Side-chain substitutions in a nanobody designed against a Eubacteriales nuclease domain protein

The target is the Phage-Barnase-EndoU-ColicinE5/D-RelE like nuclease 3 domain-containing protein from Eubacteriales, with the sequence: MVIILLSMQSKRQEINTFLGELKKMIGDERFDIENDFVLIRKHKKDEDEEFSTPYTLVQLEYDAEDVVAHLETLSIEDYSETLVDKKDLNPPLLFVFGKMINGKQVYIKLKIKGDSARFVLCVSFHYAKHPMRFPYA

The starting binder is a nanobody (VHH), numbered sequentially rather than by an antibody scheme: EVQLVESGGGLVQPGGSLTLSCAASGFTLSASFNAWYRQAPGKKRELVAGIFSVDSPVYMDSVKGRFTISRDNAKNSVYLQMNSLRAEDTAVYYCAALNFVVNFTVYWGQGTLVTVSS

The predicted pose of the binder on its target:
């Protein structure tokens, strides 16, 4: 099957709404990183190691708390694109951000998931292999 | 109460056409992503067509040129025009909406069966 990778630009208001919900969740005193945050640490088979999440976390010496701290400070100017998630249709969309950390661009890919117990899923937190676009910068 | 109600499915011969409709109630379909998915027996549910808030449509390769997704905001409805139908298009078709206003949930309809057979 040909991989269908669909990229689009969400409206500014939609990204502001997503960031508002993200910050509301992270800023809640009941937010618990072990239960309310999932960081995907897998190295993909054909992925360059130096642009992988495990490599990036080692280089930055970051744990999950450090990642969450950076997610809390994301702004509309950091938004890059919206992707259709081929692996998880609930929900089907992923939101991509880019943030400069220690002089290097970090690619961040996120969604908010769950029914009654909502959690933040960070699918990617890695050095960007290619230049990123920022439509609202 | 949020509901998505599909209609328009049925039995059609190869080469025929059907129009699927999805009417939303309890929220506005101008959410950022509205889509049709399908599930054939023994297969995983797959995206058929989607339409983004900027009215930009996307299609899986096998339906491109044959299917057209559209949205009518005044009727709070999304449609799938299916032309030149093939046996491989036989599936249950589901309407889906991702609502950024409420809490980023995906709402699913109950599905409408399309059978393409002689």
């Amino acid at each position: 099957m040909v991989i269908i990778l669909l990229s689009m630009q969400s409206k500014r208001q939609e990204i502001n709404t997503f960031l508002g919900e993200l910050k509301k969740m992270i800023g809640d005193e009941r937010f618990d990183i072990e239960n309310d945050f999932v960081l995907i640490r897998k190295h993909k088979k054909d992925e360059d190691e130096e642009f992988s999440t495990p490599y990036t976390l080692v280089q930055l010496e970051y744990d999950a708390e450090d990642v969450v701290a950076h997610l809390e400070t994301l702004s509309i100017e950091d938004y890059s694109e919206t992707l259709v998630d081929k692996k998880d249709l609930n929900p089907p969309l992923l939101f991509v951000f880019g943030k400069m950390i220690n002089g290097k661009q970090v690619y961040i890919k996120l969604k908010i998931k769950g029914d009654s117990a909502r959690f933040v899923l960070c699918v990617s937190f890695h050095y960007a292999k290619h230049p990123m676009r920022f439509p609202y910068a | 109460e949020v509901q998505l109600v599909e209609s328009g499915g049925g039995l059609v011969q190869p080469g025929g056409s059907l129009t699927l409709s999805c009417a939303a109630s309890g929220f506005t379909l101008s959410a950022s992503f509205n889509a049709w998915y399908r599930q054939a027996p023994g297969k995983k549910r797959e995206l058929v067509a989607g339409i983004f808030s900027v009215d930009s449509p996307v299609y899986m390769d096998s339906v491109k040129g044959r299917f057209t997704i559209s949205r009518d905001n005044a009727k709070n409805s999304v449609y799938l025009q299916m032309n030149s139908l093939r046996a491989e298009d036989t599936a249950v078709y589901y309407c889906a909406a991702l609502n950024f206003v409420v809490n980023f949930t995906v709402y699913w309809g109950q599905g409408t069966l399309v059978t393409v057979s002689s």

Every structure and every effect on binding described here comes from computation, not measurement.

The first candidate makes four substitutions in the binder: Ala31Asp, Ser53Tyr, Val58Ile and Asn103Leu. In the starting design, Ala31 grazes target Glu14, while Ser53 hydrogen-bonds to that glutamate and rests against target Lys11. Val58 contacts target Leu6, and Asn103 contacts target Arg118. Predicted affinity falls, so the starting design remains the template, the best design so far and the basis for the next candidate. The variant cannot be placed reliably on the target. An aspartate near Glu14 could be repelled, and tyrosine may disrupt the serine's hydrogen bond, but neither effect is isolated here.

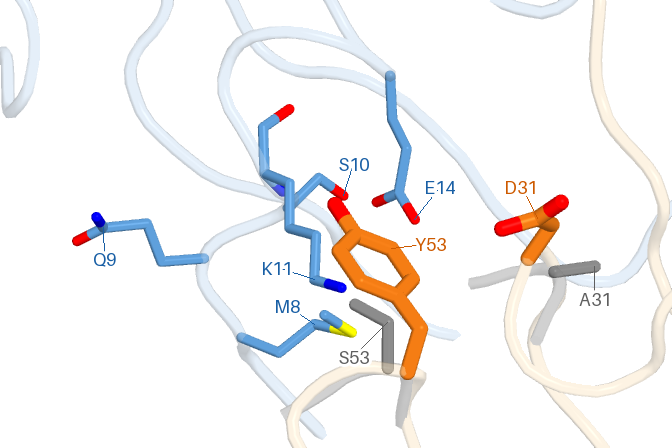
Ser53Tyr and Ala31Asp, overlaid on the template's pose, with old side chains in gray, new ones in orange and target residues, including Lys11 and Glu14, in blue. Dashes in these pictures mark polar contacts in a single prediction; the discussion ignores those that don't recur across predictions.

The next candidate carries Phe100Leu alone, in CDR3, the third of the binder's variable loops. The phenylalanine lies against target Glu14, Leu93 and Phe95. The modelled interaction gets stronger, and this candidate becomes the template. Leu100 retains only the contact with Glu14. Elsewhere, binder Ser56 now meets target Met8 and binder Leu98 reaches target Pro91, while Ser53 leaves target Lys11. Since leucine itself touches less of the target, the benefit may be indirect, with a smaller hydrophobic side chain letting the surrounding loops settle more comfortably.

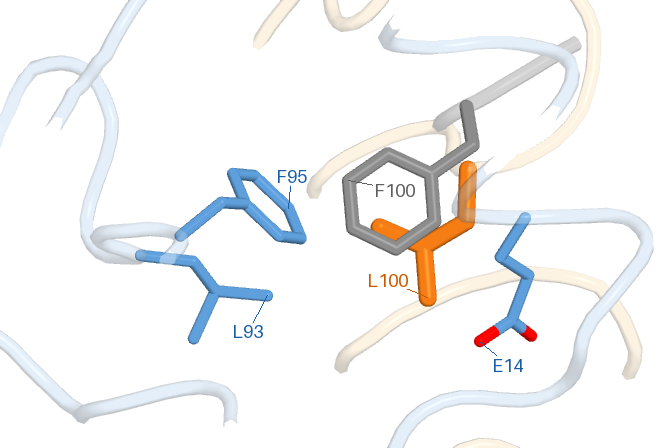
Phe100Leu beside target Glu14, Leu93 and Phe95.

Tyr59Phe, Leu100His, Asn103Ser and Phe104Met are then introduced together. In the template, Tyr59 only brushes target Leu6, Leu100 contacts target Glu14, and Asn103 forms a backbone hydrogen bond with target Arg118. Phe104 sits against target Thr17, Phe18 and Phe95. By the model, this candidate is less likely to bind, and it is set aside. No dependable bound structure emerges. Histidine brings polarity to a hydrophobic position and methionine removes a ring from among aromatic neighbours, so either could contribute to the loss.

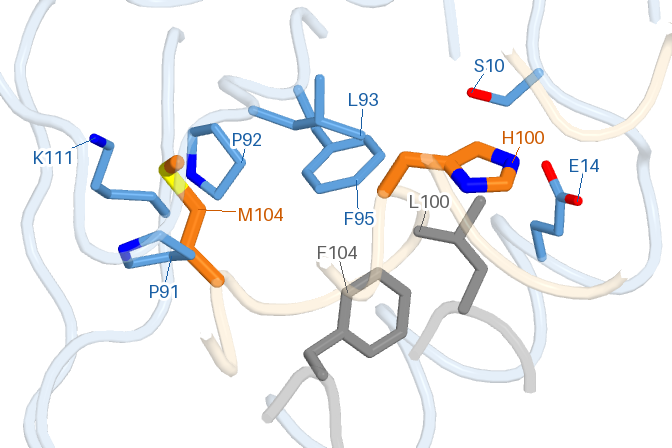
Phe104Met and Leu100His, overlaid on the template's pose, near target Glu14, Pro92, Leu93 and Phe95.

Another candidate combines Val54Thr and Ser56Ala in CDR2 with Val101Leu and Thr105Asn in CDR3. Val54 contacts target Lys11 and Ser56 contacts target Met8, whereas Val101 scarcely reaches target Thr17 and Thr105 has no consistent partner. Predicted affinity rises, and all four substitutions enter the template. Thr54 and Ala56 keep their predecessors' partners, Leu101 lies against target Gln13 and Glu14, and Asn105 hydrogen-bonds to target Asp115. Target Phe95 now meets binder Leu100 instead of Phe104, and the backbone bond between Asn103 and target Arg118 is lost. Leucine's longer reach to the target helix and asparagine's amide are plausible sources of the gain, although the credit belongs to the set as a whole.

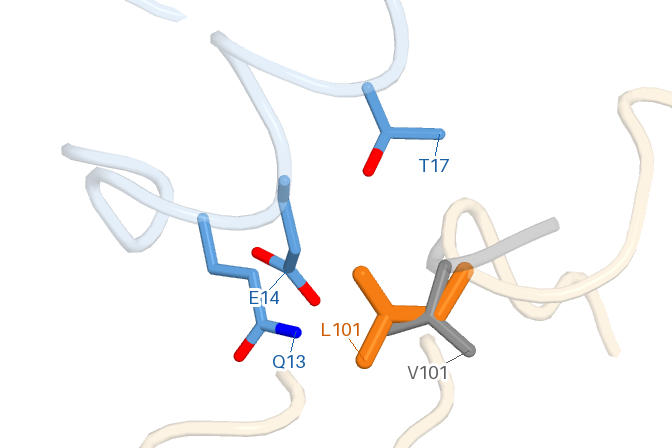
Val101Leu beside target Gln13, Glu14 and Thr17.

The following candidate contains Phe33Val, Ser53Tyr, Phe104Glu and Asn105Arg. Phe33, in CDR1, covers target Val84, Pro92 and Leu93, and Phe104 contacts target Thr17, Phe18, Glu21, Ile112 and Arg118. Ser53 and Asn105 hydrogen-bond to target Glu14 and Asp115, respectively. The combination is predicted to be severely damaging, and the template stands. With no trustworthy pose, the explanation rests on chemistry: aromatic rings are removed from largely nonpolar contacts, a negative charge is introduced near target Glu21, and a small hydrogen-bonding residue becomes bulky. Their separate costs are unknown.

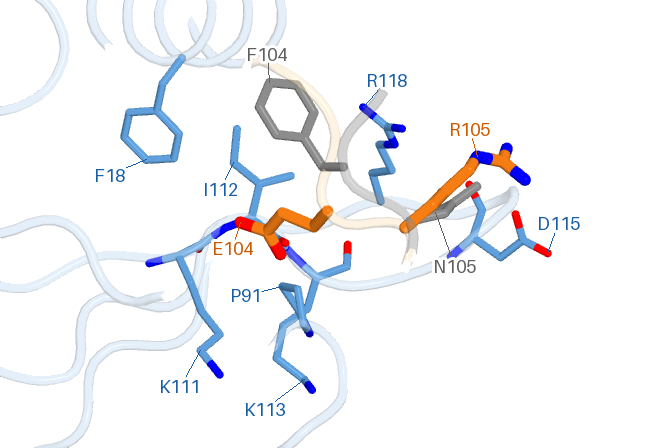
Phe104Glu and Asn105Arg, overlaid on the template's pose, near target Phe18, Ile112, Asp115 and Arg118.

Leu100Lys, made on its own, replaces the leucine that touches target Glu14 and Phe95. Predicted affinity falls sharply, and leucine is retained. The model finds no convincing placement for this candidate. Although lysine could in principle pair with Glu14, the position also borders the ring of Phe95, and the cost of stripping water from a charged group there probably outweighs any salt bridge.

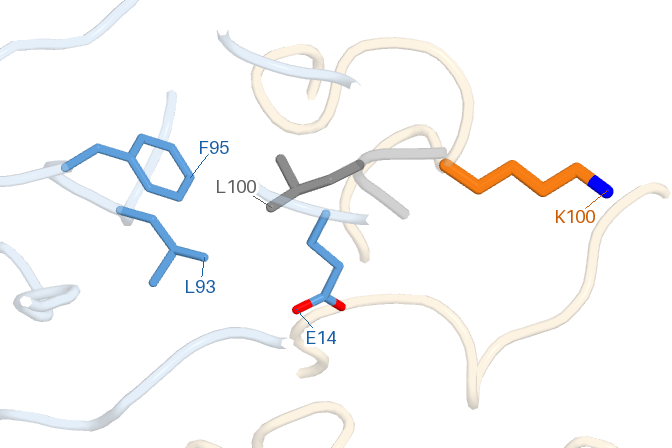
Leu100Lys beside target Glu14, Leu93 and Phe95.

The next candidate joins Leu100Ile to three returns to the starting sequence, Thr54Val, Leu101Val and Asn105Thr. In the template, Leu100 touches target Glu14 and Phe95, Thr54 touches target Lys11, Leu101 meets target Gln13 and Glu14, and Asn105 bonds to target Asp115. The modelled interaction gets much weaker, and nothing is carried forward. Val54 and Ile100 keep the same partners, but Val101 only skims target Thr17 and Thr105 makes no lasting contact. Binder Asp61, Leu98 and Asn103 gain interactions with target Ile4, Pro91 and Arg118, respectively, without making up the difference. The pattern supports a role for Leu101 and Asn105, though the branching of isoleucine close to the backbone may also carry a cost.

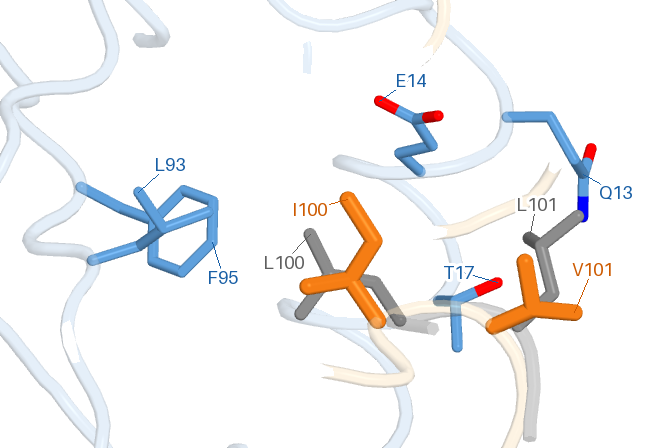
Leu100Ile and Leu101Val with target Gln13, Glu14, Thr17, Leu93 and Phe95.

Phe104Ile exchanges the ring that contacts target Thr17, Phe18, Glu21, Ile112 and Arg118 for an aliphatic side chain. The model rates this candidate far less likely to bind, so phenylalanine stays. Ile104 holds on to Glu21 and Ile112 only. Binder Thr54 also loses target Lys11, Asn105 loses its bond to target Asp115, and Val106 shifts from target Asn90 to Pro91. Hydrophobicity alone thus seems insufficient at position 104, where the length and flat face of the ring may be needed to reach the helix at Thr17 and Phe18.

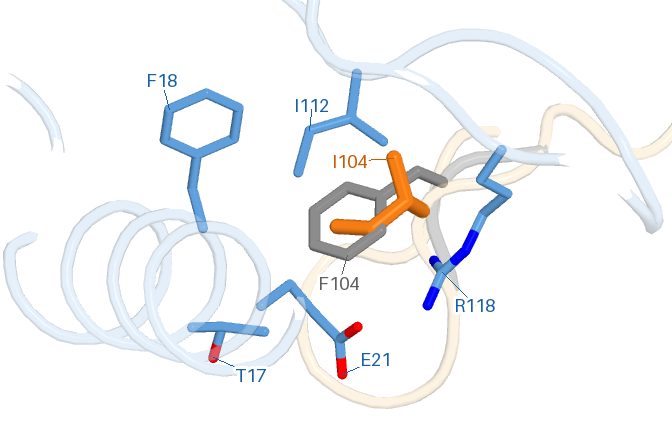
Phe104Ile among target Thr17, Phe18, Glu21, Ile112 and Arg118.

A related candidate pairs Phe104Ile, which removes the same ring, with Thr28Ser, at a CDR1 position with no regular target contact. Predicted affinity again drops steeply, leaving the template unchanged. Ser28 likewise has no partner, and Ile104 this time touches target Ile112 and Arg118. The bond from Asn105 to target Asp115 disappears as before, and binder Phe52 parts from target Leu93. Both isoleucine variants lose contact with target Thr17 and Phe18 at this position, which strengthens the inference that the ring matters there.

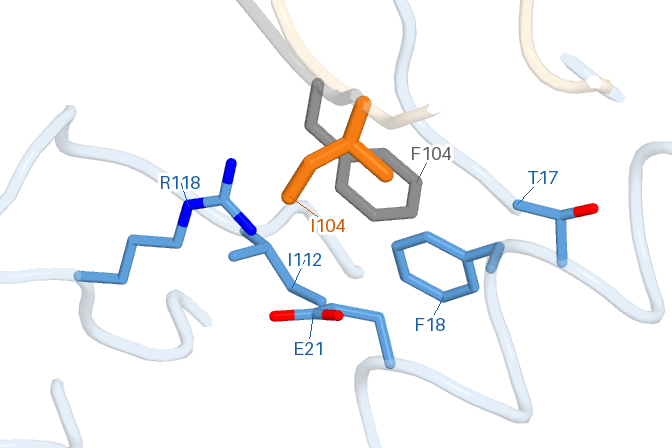
Phe104Ile in the paired candidate, with target Thr17, Phe18, Glu21, Ile112 and Arg118.

Ser53Tyr is next made alone, at the serine that hydrogen-bonds to target Glu14. It is predicted to be highly damaging and is not kept. The candidate has no well-defined bound pose. Tyrosine also has a hydroxyl, but holds it much farther from the backbone on a rigid ring, so it probably cannot reproduce the bond and may crowd the target around Lys11. This substitution could therefore have contributed to the losses in both earlier combinations that contain it.

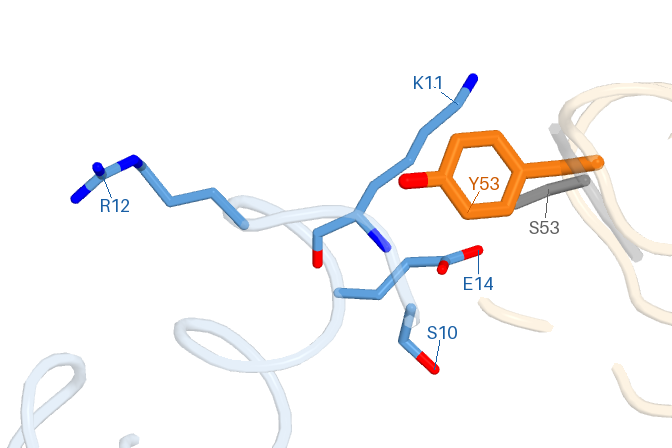
Ser53Tyr, overlaid on the template's pose, near target Ser10, Lys11, Arg12 and Glu14.

Ala31Tyr, Phe33Tyr, Val58Met and Tyr59Trp together enlarge four binder side chains. Ala31 and Tyr59 make only glancing contact with target Glu14 and Leu6, respectively. Phe33 covers target Val84, Pro92 and Leu93, and Val58 here touches target Met8. The set is predicted to be tolerated, with essentially no change, and the template is retained. Tyr31 has no stable partner, Tyr33 keeps Pro92 and Leu93, Met58 reaches Leu6 and Val84, and Trp59 still just brushes Leu6. Positions 31 and 59 appear peripheral enough to accept bulk, and tyrosine preserves the ring at 33, although small gains and losses could also be cancelling.

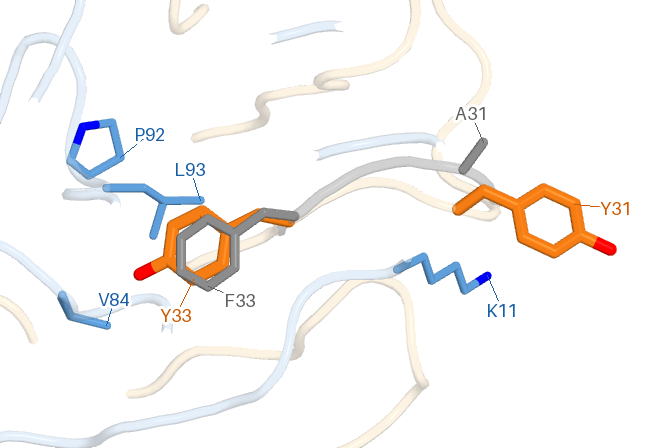
Phe33Tyr and Ala31Tyr with target Lys11, Val84, Pro92 and Leu93.

The single substitution Leu98Asp alters a CDR3 residue that rests on target Pro92 and Leu93. The modelled interaction becomes far weaker, and the candidate is discarded. Its contacts cannot be assigned with confidence. The proline and leucine side chains offer a carboxylate neither a countercharge nor a hydrogen bond, so burying aspartate against them is probably costly.

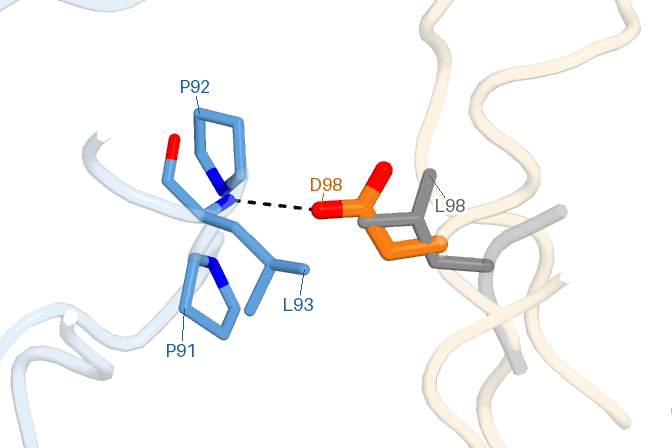
Leu98Asp beside target Pro91, Pro92 and Leu93.

Another candidate carries Phe33Met, Ser53Lys, Leu98Met and Asn103Phe. Phe33 and Leu98 share target Pro92 and Leu93, with Phe33 also reaching target Val84. Ser53 bonds to target Glu14, and Asn103 lightly touches target Arg118. This candidate is much less likely to bind, by the model, and the template holds. No credible pose is available to explain the result. Flexible methionines may fit the nonpolar patch less well, and lysine, like tyrosine, may be too large for position 53 despite the nearby glutamate.

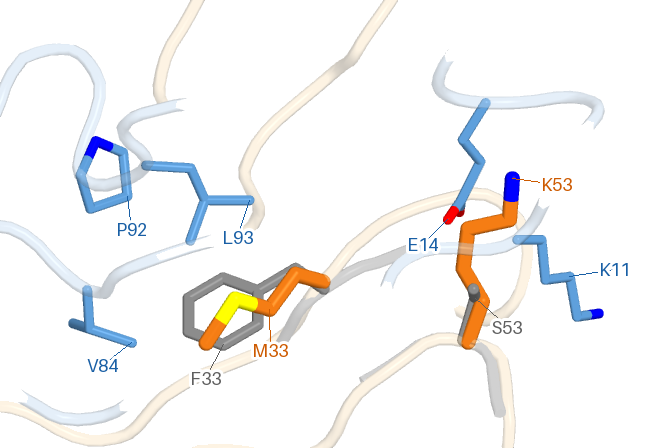
Phe33Met and Ser53Lys, overlaid on the template's pose, near target Lys11, Glu14, Val84, Pro92 and Leu93.

Phe52Leu and Leu100Tyr remove a ring from CDR2 and add one to CDR3. Phe52 lies against target Met8, Val84 and Leu93, and Leu100 against target Glu14 and Phe95. Predicted affinity falls by a wide margin, and neither substitution is adopted. Leu52 retains only Met8 and Tyr100 only Phe95. Binder Leu98 and Val106 pick up target Pro91, but Trp108 in the binder's framework loses its contact with target Leu89 and its hydrogen bond to target Asn90. Thinner packing at 52 and excess bulk at 100 are both plausible causes, the latter agreeing with the earlier preference for leucine over phenylalanine.

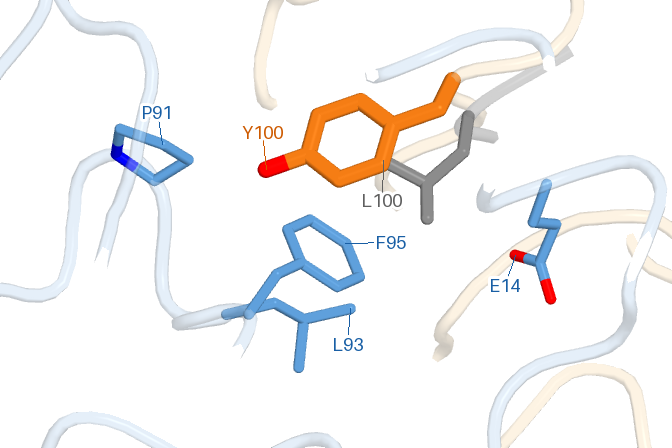
Leu100Tyr with target Glu14, Pro91, Leu93 and Phe95.

Leu29Val and Leu98Val shorten two binder leucines. Leu29 has no persistent contact with the target, while Leu98 rests on target Pro92 and Leu93. The pair is predicted to be advantageous and passes into the template. Val29 still has no partner, and Val98 keeps both Pro92 and Leu93, so the contacts at these positions do not explain the gain. A compact nonpolar residue may fit better at 98, or Val29 may alter the shape of CDR1.

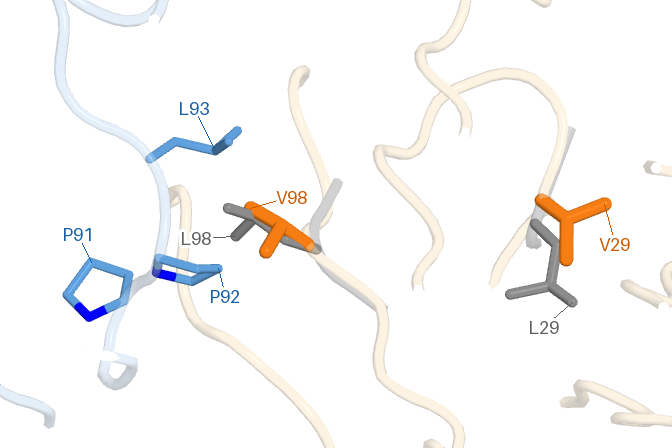
Leu98Val and Leu29Val, with target Pro91, Pro92 and Leu93.

This candidate is the best overall, carrying Leu29Val, Val54Thr, Ser56Ala, Leu98Val, Phe100Leu, Val101Leu and Thr105Asn. By the model it is far more likely to bind than the starting design, although confidence in its predicted interface is moderate. Its sequence is: EVQLVESGGGLVQPGGSLTLSCAASGFTVSASFNAWYRQAPGKKRELVAGIFSTDAPVYMDSVKGRFTISRDNAKNSVYLQMNSLRAEDTAVYYCAAVNLLVNFNVYWGQGTLVTVSS

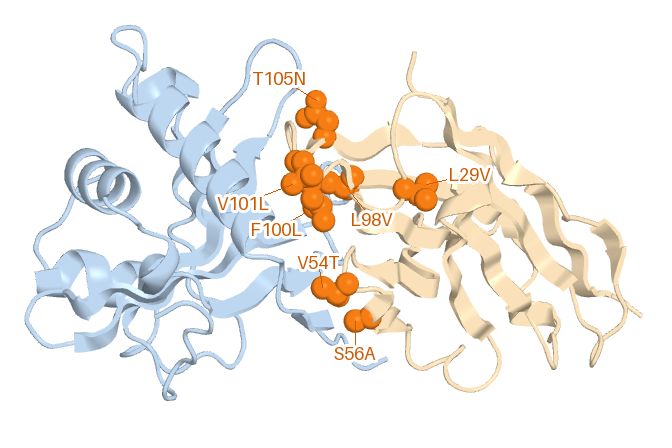
The whole final complex, with the target in pale blue, the binder in pale orange and the side chains that differ from the start as orange spheres.

Taken together, the predictions favor a binder that covers the target's nonpolar patch at Met8, Val84, Pro92 and Leu93, using aromatic rings at binder positions 33 and 52 and a compact aliphatic residue at 98. Along the target helix from Gln13 to Phe18, they favor a small hydrogen-bonding serine at 53, leucines at 100 and 101, and phenylalanine at 104. Asparagine at 105 supplies a hydrogen bond, to target Arg118 in the final design and to Asp115 earlier, while binder framework residues Tyr37, Arg45 and Trp108 gather around target Leu89.

The evidence is firmest where substitutions are made singly, and these argue against aspartate at 98, lysine at 100, tyrosine at 53, isoleucine at 104 and, less strongly, phenylalanine at 100. The other preferences rest on grouped substitutions or on contacts alone, and added bulk at the margins brings no evident benefit. What the predictions favor for this target is a set of uncharged side chains, each sized to its site, with hydrophobic packing at the centre and hydrogen bonds to the charged residues alongside.